Engineer: The surface this antibody Fv covers on a bacterial acylphosphatase takes in an exposed loop, the helix that follows it and a stretch near the C-terminus.

The target sequence is: MSQDAEFRRYQVSGRVQGVFFRVSTAERASSLGLSGRVKNLANGRVEIVAFGDPDKLGLLEAWLHQGPPSARVDSVTAEEISAESAGDLVPGRFLAC

The starting heavy and light chains are: VH: EVQLVQSGAEVKKPGASVKVSCKASGYTFTDYLIHWVRQAPGQGLEWIGGIFPDNGFAFYRRKFQGRVTMTADTSTSTVYMELSSLRSEDTAVYYCARTLDDYETPAYWGQGTLVTVSS VL: DVQVTQSPSSLSASVGDRVTITCRSSESKINGFGYRAVSWYLHKPGKAPQLLIYEVSNRLSGVPDRFSGSGSGTDFTLTISSLQPEDFATYYCQQLLYRTYTFGQGTKVEIK

The two are predicted to dock like this:
């Protein structure tokens, strides 16, 4: 059931900026052993690029639908992406940008 | 134009409590975190805590835990900070500040409220 | 608690000088729990603090381009490329670590 590691991009919409979303995502993803980054987008969404075990990525995705207590999450989109599209990630780190 | 207007100066005795208000206007009150920061005479800035007005979730610097309570009244667009068991070292100017639109960073500040604790 | 130390505590400089102020955290981070929520404020007596730089290097709209921020890890800097008479003030860095906002002790900049 463990699969090859993969890269995913998530976008989270709602009241998700200025509510500790980035730091909370980095903490959760780090606890799951995922590499990646999270940033605020100009359109009000939060973007996550993550790399790791598909099962752990699924757990992160499930958490993203809830977010930190201060957030209101309206939707989460998810897509698998190529290593090239993900860009440089720091292995073993999940960084808020 | 974002405005935060704070209540007037207070003089208190040691052991009392003080409640400072911060009335917001010019934006959607429930959308943004409000911070509280103080500056004692001759000292630097010190963060106290913050509150999310939409659900009342408040969080505090550990040294103030147990002595500070932050609340919000959405019907008047006002946040409050109450500090209890006052000591002379609590003498300071107290500021409220709203975040930037997209970040948790304090950016729009009230005018400050002087609280003096003296016997 | 995380401590944030600014250097220097004060300095004197002439109009036109390049001024650099550093901000160092007692926590050695980037470990997945900290992020680049580092800000710089200008504070003058009798006035509320004024945000200059947020998220390490982003200049707030309306802030002159002589102000810039940089850094990574535990070490961050504010640079004033050409000091002006209106820049005398006390400068504070602020870091967000573990959902706690910590200000440095301040740097007083005096014009010679």
């Amino acid at each position: 059931m463990s699969q090859d590691a993969e890269f995913r991009r998530y976008q989270v919409s709602g009241r998700v900026q200025g509510v500790f979303f980035r730091v909370s995502t980095a903490e959760r993803a780090s606890s799951l052993g995922l590499s990646g980054r999270v940033k605020n987008l100009a359109n009000g969404r939060v973007e996550i690029v993550a790399f790791g075990d598909p099962d752990k990525l699924g757990l992160l995705e499930a958490w993203l639908h809830q977010g930190p207590p201060s957030a209101r999450v309206d939707s989460v989109t998810a897509e698998e992406i190529s290593a090239e599209s993900a860009g440089d990630l720091v292995p073993g780190r999940f960084l808020a940008c | 134009e974002v405005q935060l207007v704070q209540s007037g100066a207070e003089v208190k005795k040691p052991g009392a409590s003080v409640k400072v208000s911060c009335k917001a206007s010019g934006y959607t009150f429930t959308d943004y975190l409000i911070h509280w920061v103080r500056q004692a005479p001759g000292q630097g800035l010190e963060w106290i805590g913050g509150i999310f007005p939409d659900n009342g979730f408040a969080f505090y610097r550990r040294k103030f835990q147990g002595r500070v309570t932050m609340t919000a009244d959405t019907s008047t667009s006002t946040v409050y900070m109450e500090l209890s068991s006052l000591r002379s070292e609590d003498t300071a100017v107290y500021y409220c500040a709203r975040t930037l639109d997209d970040y948790e960073t304090p950016a729009y500040w009230g005018q400050g409220t002087l609280v003096t604790v003296s016997s | 608690d995380v401590q944030v130390t600014q250097s220097p505590s004060s300095l004197s400089a002439s109009v036109g000088d390049r001024v650099t102020i550093t901000c160092r955290s007692s926590e050695s981070k980037i470990n997945g729990f900290g992020y680049r929520a580092v800000s710089w404020y200008l504070h003058k007596p009798g006035k509320a603090p004024q945000l200059l730089i947020y998220e390490v290097s982003n200049r707030l709209s309306g802030v002159p381009d002589r102000f810039s921020g940089s850094g990574s890890g535990t070490d961050f800097t504010l640079t004033i490329s050409s000091l002006q008479p209106e820049d005398f003030a006390t400068y504070y860095c602020q870091q967000l670590l573990y959902r706690t906002y910590t200000f440095g002790q301040g740097t007083k900049v005096e014009i010679k």

Analyst: Every structure, and every gain, loss or tie, is a computed estimate rather than a measurement. Numbering runs sequentially along each chain, not by an antibody scheme. Binder residues are marked heavy or light, and the rest belong to the target.

Engineer: The first round is heavy Glu104Gln/light Gly32Trp. What do the original residues touch?

Analyst: Heavy Glu104, in CDR-H3, lies against target Gly18 and Phe20, hydrogen-bonds to the Phe20 backbone and forms a salt bridge with Arg22. Light Gly32, in CDR-L1, grazes Ala26, Arg93 and Phe94. The pair is predicted to weaken binding greatly, and no reliable complex emerges. Lost charge or added bulk could be responsible.

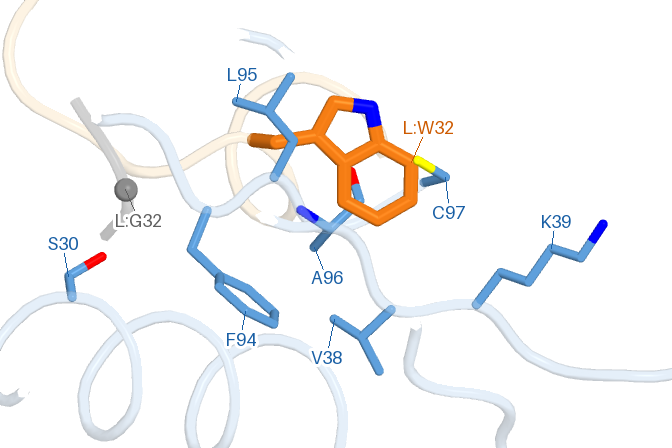
Light Gly32Trp, with the old residue gray, the new one orange and target residues including Ser30, Phe94 and Ala96 blue. In every panel, a dashed line is a polar contact in that particular model; the description keeps to bonds found in a majority of the models.

Engineer: What about heavy Pro106Thr/light Tyr35Phe?

Analyst: Heavy Pro106, in CDR-H3, has no lasting target contact, and light Tyr35, in CDR-L1, only brushes Ala96. The variant ranks far lower than the start, with its placement uncertain. The contacts don't explain this, though the proline may help shape its loop.

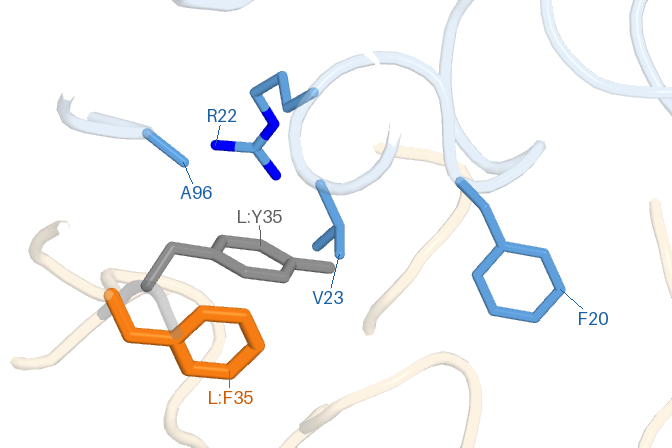
Light Tyr35Phe beside target Phe20, Arg22, Val23 and Ala96.

Engineer: And heavy Phe52Asn/light Phe33Tyr?

Analyst: Heavy Phe52, in CDR-H2, rests on target Val19, Phe20 and Ser70, while light Phe33, in CDR-L1, leans on Glu27. Together the swaps are predicted to be very harmful. There is no dependable structure, but a small polar asparagine would plausibly cover that greasy patch poorly. The tyrosine may also contribute.

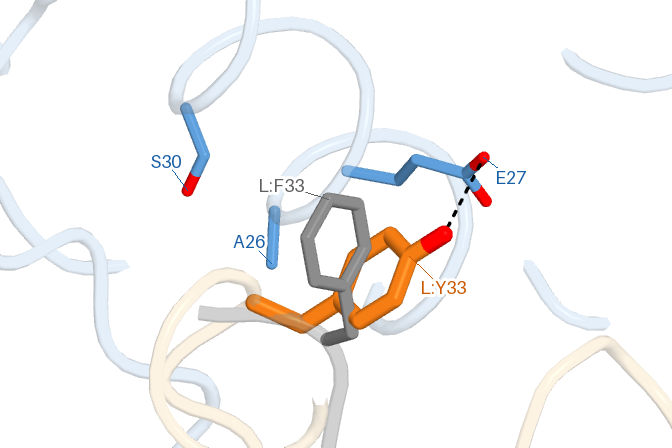
Light Phe33Tyr with target Ala26, Glu27 and Ser30.

Engineer: How does light Glu55Leu fare?

Analyst: This CDR-L2 glutamate forms a salt bridge with target Arg22. Replacing it is predicted to weaken binding sharply and leaves the binding mode unresolved. Leucine cannot balance the arginine's charge, so the salt bridge probably matters.

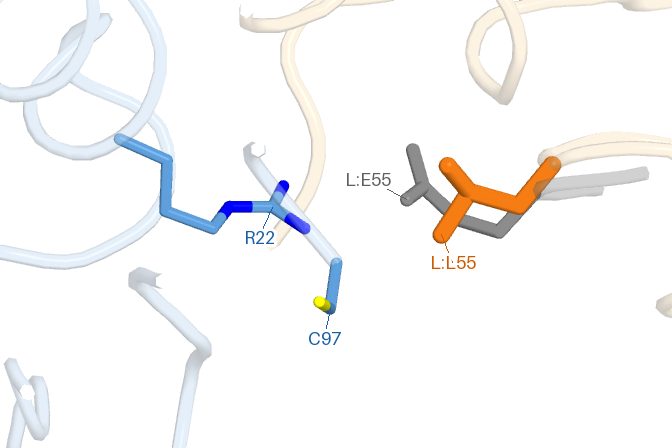
Light Glu55Leu near target Arg22 and Cys97.

Engineer: What happens with light Phe33Arg/Arg99Tyr?

Analyst: Light Phe33 touches target Glu27, while light Arg99, in CDR-L3, pairs with that glutamate's charge and hydrogen-bonds to Ser24. This round ranks far lower, without a trustworthy model. An arginine on another loop apparently cannot rescue the design, though either swap could be at fault.

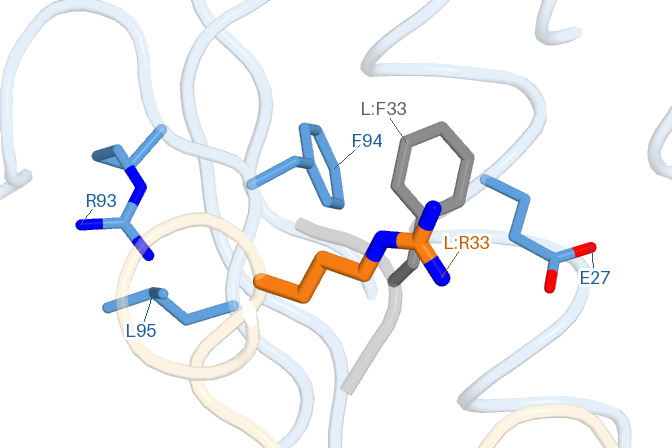
Light Phe33Arg with target Glu27, Arg93, Phe94 and Leu95.

Engineer: And light Gly34Glu?

Analyst: This CDR-L1 glycine makes no consistent target contact. The swap is predicted to strengthen binding, giving a new best design so far. The glutamate forms a salt bridge with target Arg93 and lies against Leu95, while its backbone hydrogen-bonds to those of Phe94 and Ala96. Light Phe33 also gains contact with Val23. The loop seems to settle along the target's C-terminal strand, perhaps helped by the matching charge and the loss of glycine's flexibility.

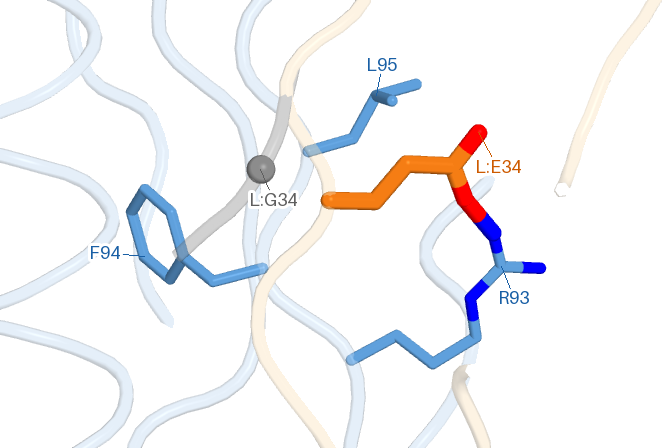
Light Gly34Glu beside target Arg93, Phe94 and Leu95.

Engineer: With light Glu34 carried forward, what does heavy Phe52Trp do?

Analyst: The phenylalanine sits by the target's Val19 and Ser70 patch. Tryptophan ranks far lower and cannot be placed with confidence. Being aromatic is evidently insufficient, and the larger ring system may not fit.

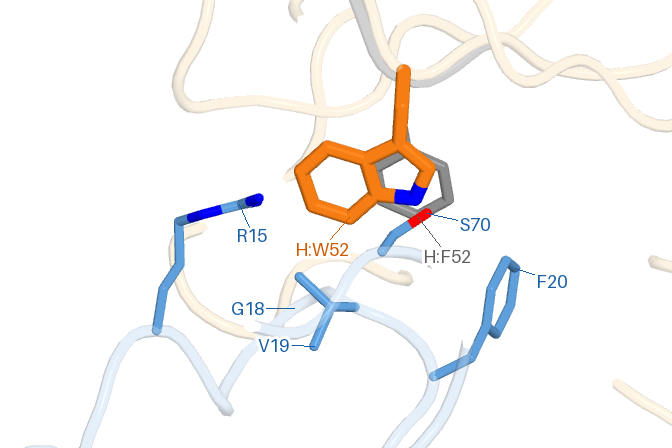
Heavy Phe52Trp among target Arg15, Val19, Phe20 and Ser70.

Engineer: How about light Asn31Leu/Tyr35Phe?

Analyst: In CDR-L1, light Asn31 skims target Gly92, while light Tyr35 now hydrogen-bonds to Arg22 and contacts Val23 and Ala96. The pair is predicted to be harmless but no improvement, so it is not kept. The leucine brushes Ser30, the new phenylalanine keeps Val23 and Ala96 without the hydrogen bond, and light Phe33 picks up Phe94. The hydroxyl appears dispensable in this setting.

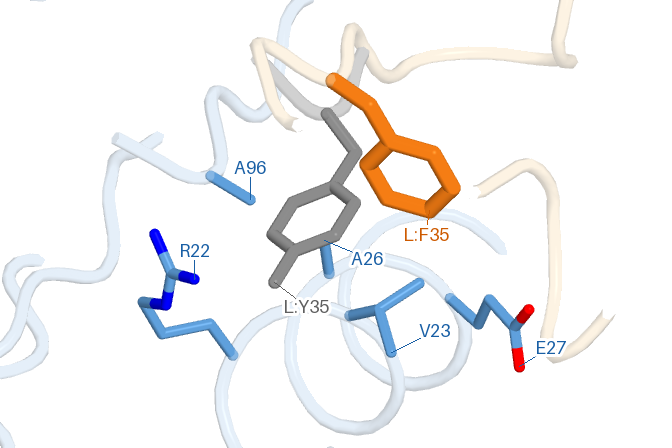
Light Tyr35Phe with target Arg22, Val23, Glu27 and Ala96.

Engineer: What comes of light Tyr35Leu/Leu96Thr?

Analyst: Light Tyr35 has those same contacts, and light Leu96, in CDR-L3, presses against target Phe20. Binding is predicted to weaken greatly, with no settled arrangement of the partners. Losing the aromatic ring may cost more than losing just the hydroxyl, but the threonine's effect cannot be separated.

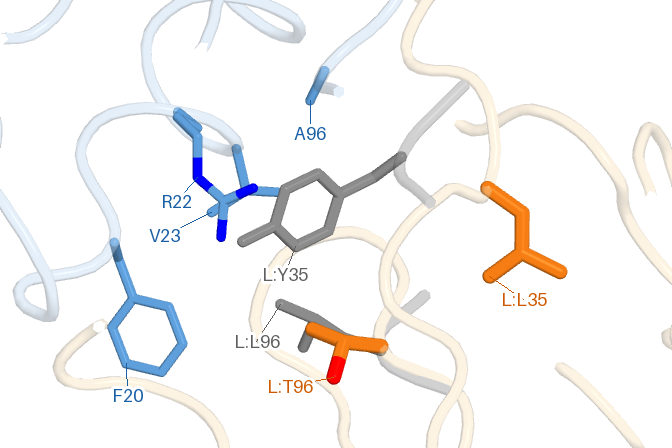
Light Tyr35Leu/Leu96Thr near target Phe20, Arg22, Val23 and Ala96.

Engineer: And heavy Asn55Asp/light Arg99His?

Analyst: Heavy Asn55, in CDR-H2, just reaches target Pro69 and Ser70. Light Arg99 holds Ser24 and Glu27. The combination is predicted to be very harmful, and its geometry is uncertain. Histidine is shorter and mostly neutral, so it probably cannot keep the salt bridge. The aspartate's added charge could hurt too.

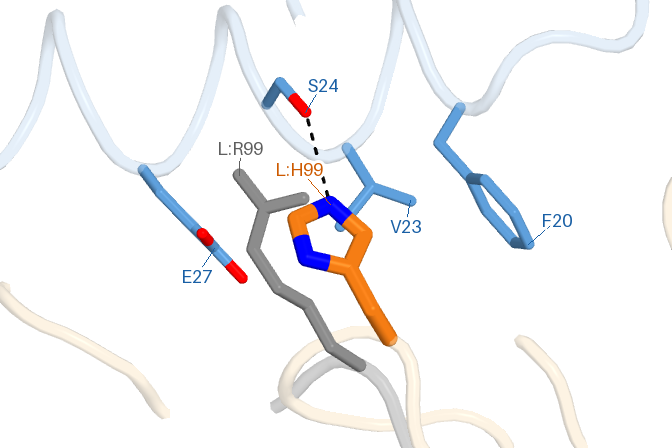
Light Arg99His with target Phe20, Val23, Ser24 and Glu27.

Engineer: Where does heavy Glu104Leu/light Phe33His land?

Analyst: Heavy Glu104 now hydrogen-bonds to the backbone of target Val19 and Phe20 while pairing with Arg22. Light Phe33 covers Val23 and Ala26. The variant ranks far lower and yields no clear complex. Leucine can make none of the glutamate's polar bonds, a likely cost, and histidine may suit the nonpolar helix patch less well.

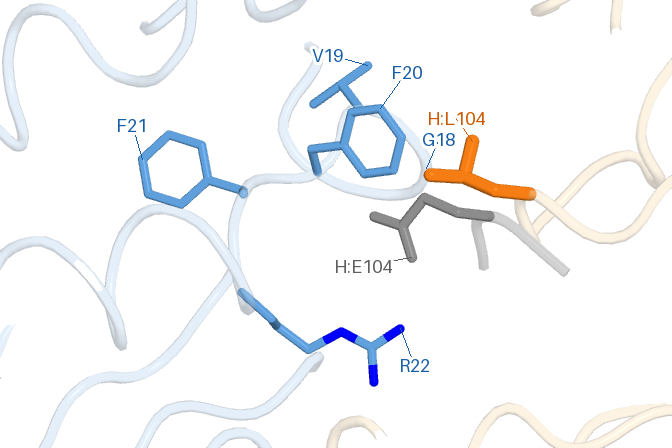
Heavy Glu104Leu beside target Gly18 through Arg22.

Engineer: What about light Phe33Tyr/Glu55Gln?

Analyst: Light Phe33 lies on target Val23 and Ala26, and light Glu55 pairs with Arg22. These swaps are predicted to weaken binding severely, and the new contacts cannot be read reliably. Glutamine keeps the shape but loses the charge, which fits the earlier leucine result, though the tyrosine remains a suspect.

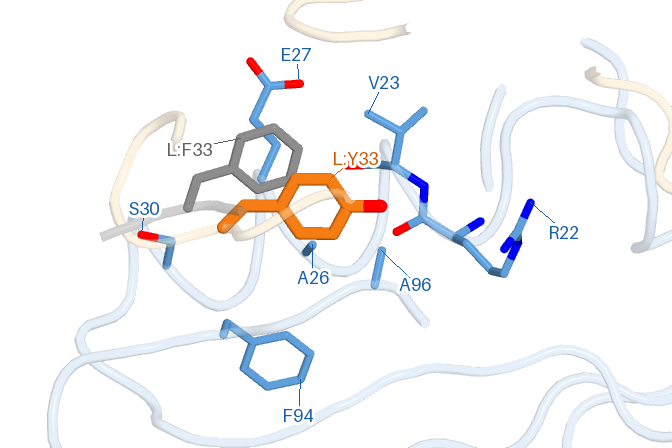
Light Phe33Tyr with target Val23, Ala26, Glu27 and Phe94.

Engineer: And heavy Leu33Phe/light Tyr98Ser?

Analyst: Heavy Leu33, in CDR-H1, touches target Phe20, while light Tyr98, in CDR-L3, has no stable partner on the target. This round ranks far higher and becomes the best design so far. The phenylalanine spans Val19, Phe20 and Ser70, the serine hydrogen-bonds to Glu27, and heavy Asp31 gains a salt bridge with Arg15. Broader nonpolar coverage and the new polar bonds may both help, so neither swap gets sole credit.

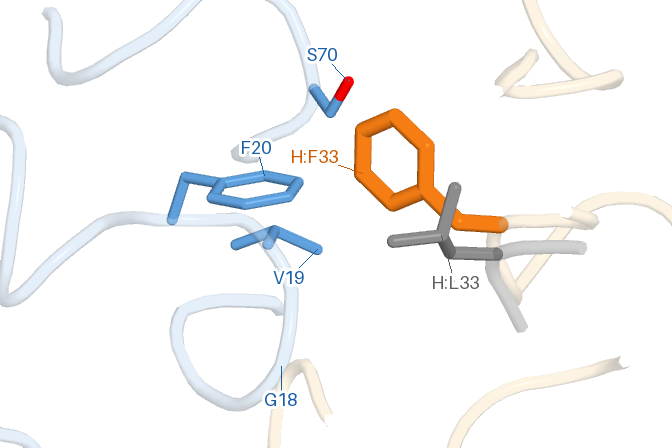
Heavy Leu33Phe beside target Gly18, Val19, Phe20 and Ser70.

Engineer: Keeping both, what does light Phe33Val/Leu96Asn do?

Analyst: Light Phe33 rests on target Val23 and Ala26, and light Leu96 on Phe20. The pair is predicted to be helpful, and both swaps carry forward. The valine sits against Ala26 and Glu27, the asparagine only grazes Phe20, and light Tyr35 gains a hydrogen bond to Glu27. A compact valine may let the loop fit the helix better, although its contribution is not isolated.

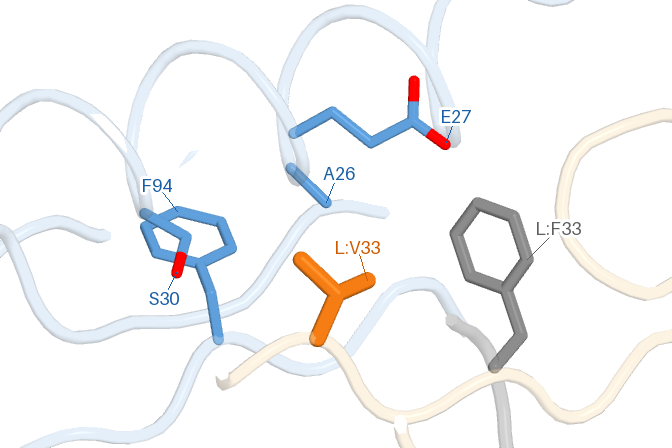
Light Phe33Val with target Ala26, Glu27, Ser30 and Phe94.

Engineer: How does heavy Glu104Lys/light Val33Tyr compare?

Analyst: Heavy Glu104 still grips the target loop's backbone and Arg22, and light Val33 meets Ala26 and Glu27. The result ranks far lower, with no credible placement. Lysine would put positive charge beside Arg22, and tyrosine might fit poorly against the helix.

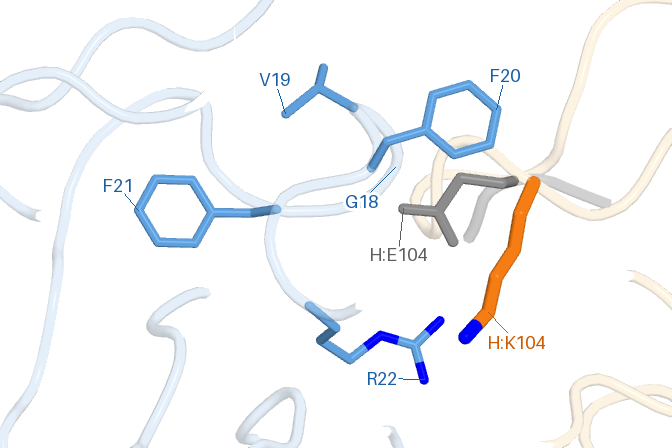
Heavy Glu104Lys near target Gly18 through Arg22.

Engineer: And light Gly32Pro?

Analyst: The glycine's backbone now hydrogen-bonds to that of target Phe94. Predicted binding is about unchanged, so glycine stays. Proline preserves that bond. Light Asn31 trades a backbone hydrogen bond with Ser30 for one with Arg93, and light Arg36 gains one with Ala96. Light Lys29 loses both its contact with Arg93 and the close approach of their like charges. These changes may roughly cancel.

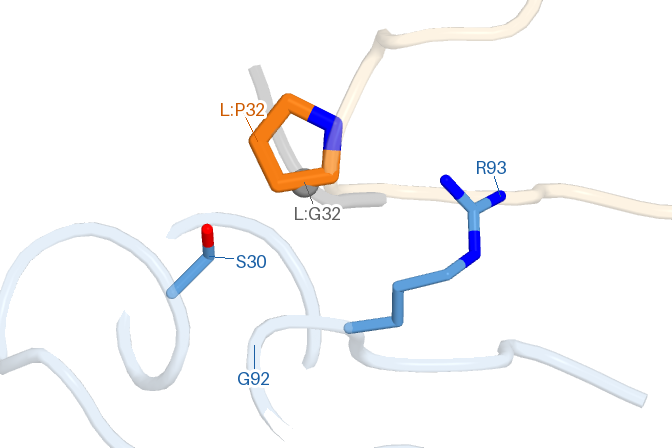
Light Gly32Pro with target Ser30, Gly92 and Arg93.

Engineer: What about heavy Phe52Tyr/light Tyr35Phe?

Analyst: Heavy Phe52 contacts target Arg15, Val19 and Ser70, while light Tyr35 touches Val23 and hydrogen-bonds to Glu27. The pair is predicted to weaken binding and is not kept. The new tyrosine hydrogen-bonds to Arg15 and the Ser70 backbone but leaves Val19. The new phenylalanine shifts to Arg22 and Ala96, and light Lys29 stops resting on Arg93. The added bonds may not repay the lost nonpolar contacts and the Glu27 bond.

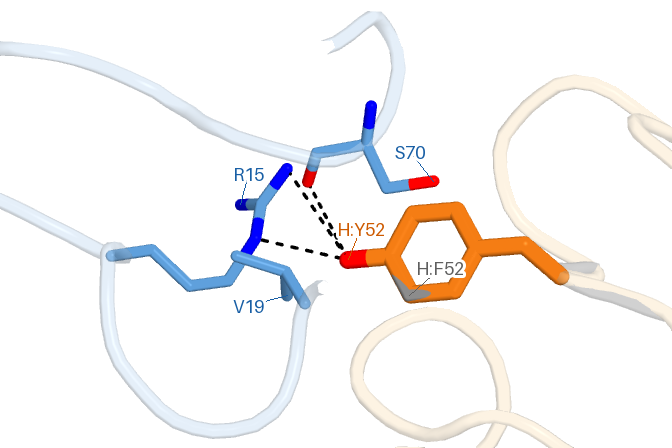
Heavy Phe52Tyr beside target Arg15, Val19 and Ser70.

Engineer: Which design is best overall?

Analyst: The one carrying heavy Leu33Phe and light Phe33Val/Gly34Glu/Leu96Asn/Tyr98Ser. It ranks far higher than the start, and its interface is confidently predicted.

Its sequences are: VH: EVQLVQSGAEVKKPGASVKVSCKASGYTFTDYFIHWVRQAPGQGLEWIGGIFPDNGFAFYRRKFQGRVTMTADTSTSTVYMELSSLRSEDTAVYYCARTLDDYETPAYWGQGTLVTVSS VL: DVQVTQSPSSLSASVGDRVTITCRSSESKINGVEYRAVSWYLHKPGKAPQLLIYEVSNRLSGVPDRFSGSGSGTDFTLTISSLQPEDFATYYCQQNLSRTYTFGQGTKVEIK

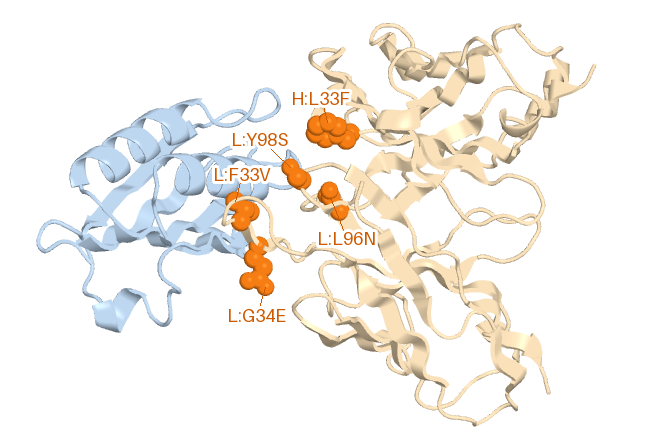
The whole final complex, with the target pale blue, the binder pale orange and side chains that differ from the start as orange spheres.

Engineer: So what does this target want from a binder?

Analyst: The predictions favor aromatic cover over the target's Val19 and Phe20 patch, supplied by heavy Phe33, Phe52 and Phe59 and light Tyr101. Around it they favor matched charges: heavy Asp31 and Asp54 for target Arg15, heavy Glu104 and light Glu55 for target Arg22, and light Arg99 for target Glu27. That glutamate also takes hydrogen bonds from light Tyr35 and Ser98. In CDR-L1, they favor glutamate at light 34, with its backbone paired to the target's strand, and accommodate a compact valine at light 33.

The clearest things to avoid are leucine in place of the acid at light 55 and tryptophan at heavy 52, each predicted to be very harmful alone. Every variant replacing heavy Glu104 or light Arg99, or putting tyrosine at light 33, also ranks far lower, though always alongside another swap.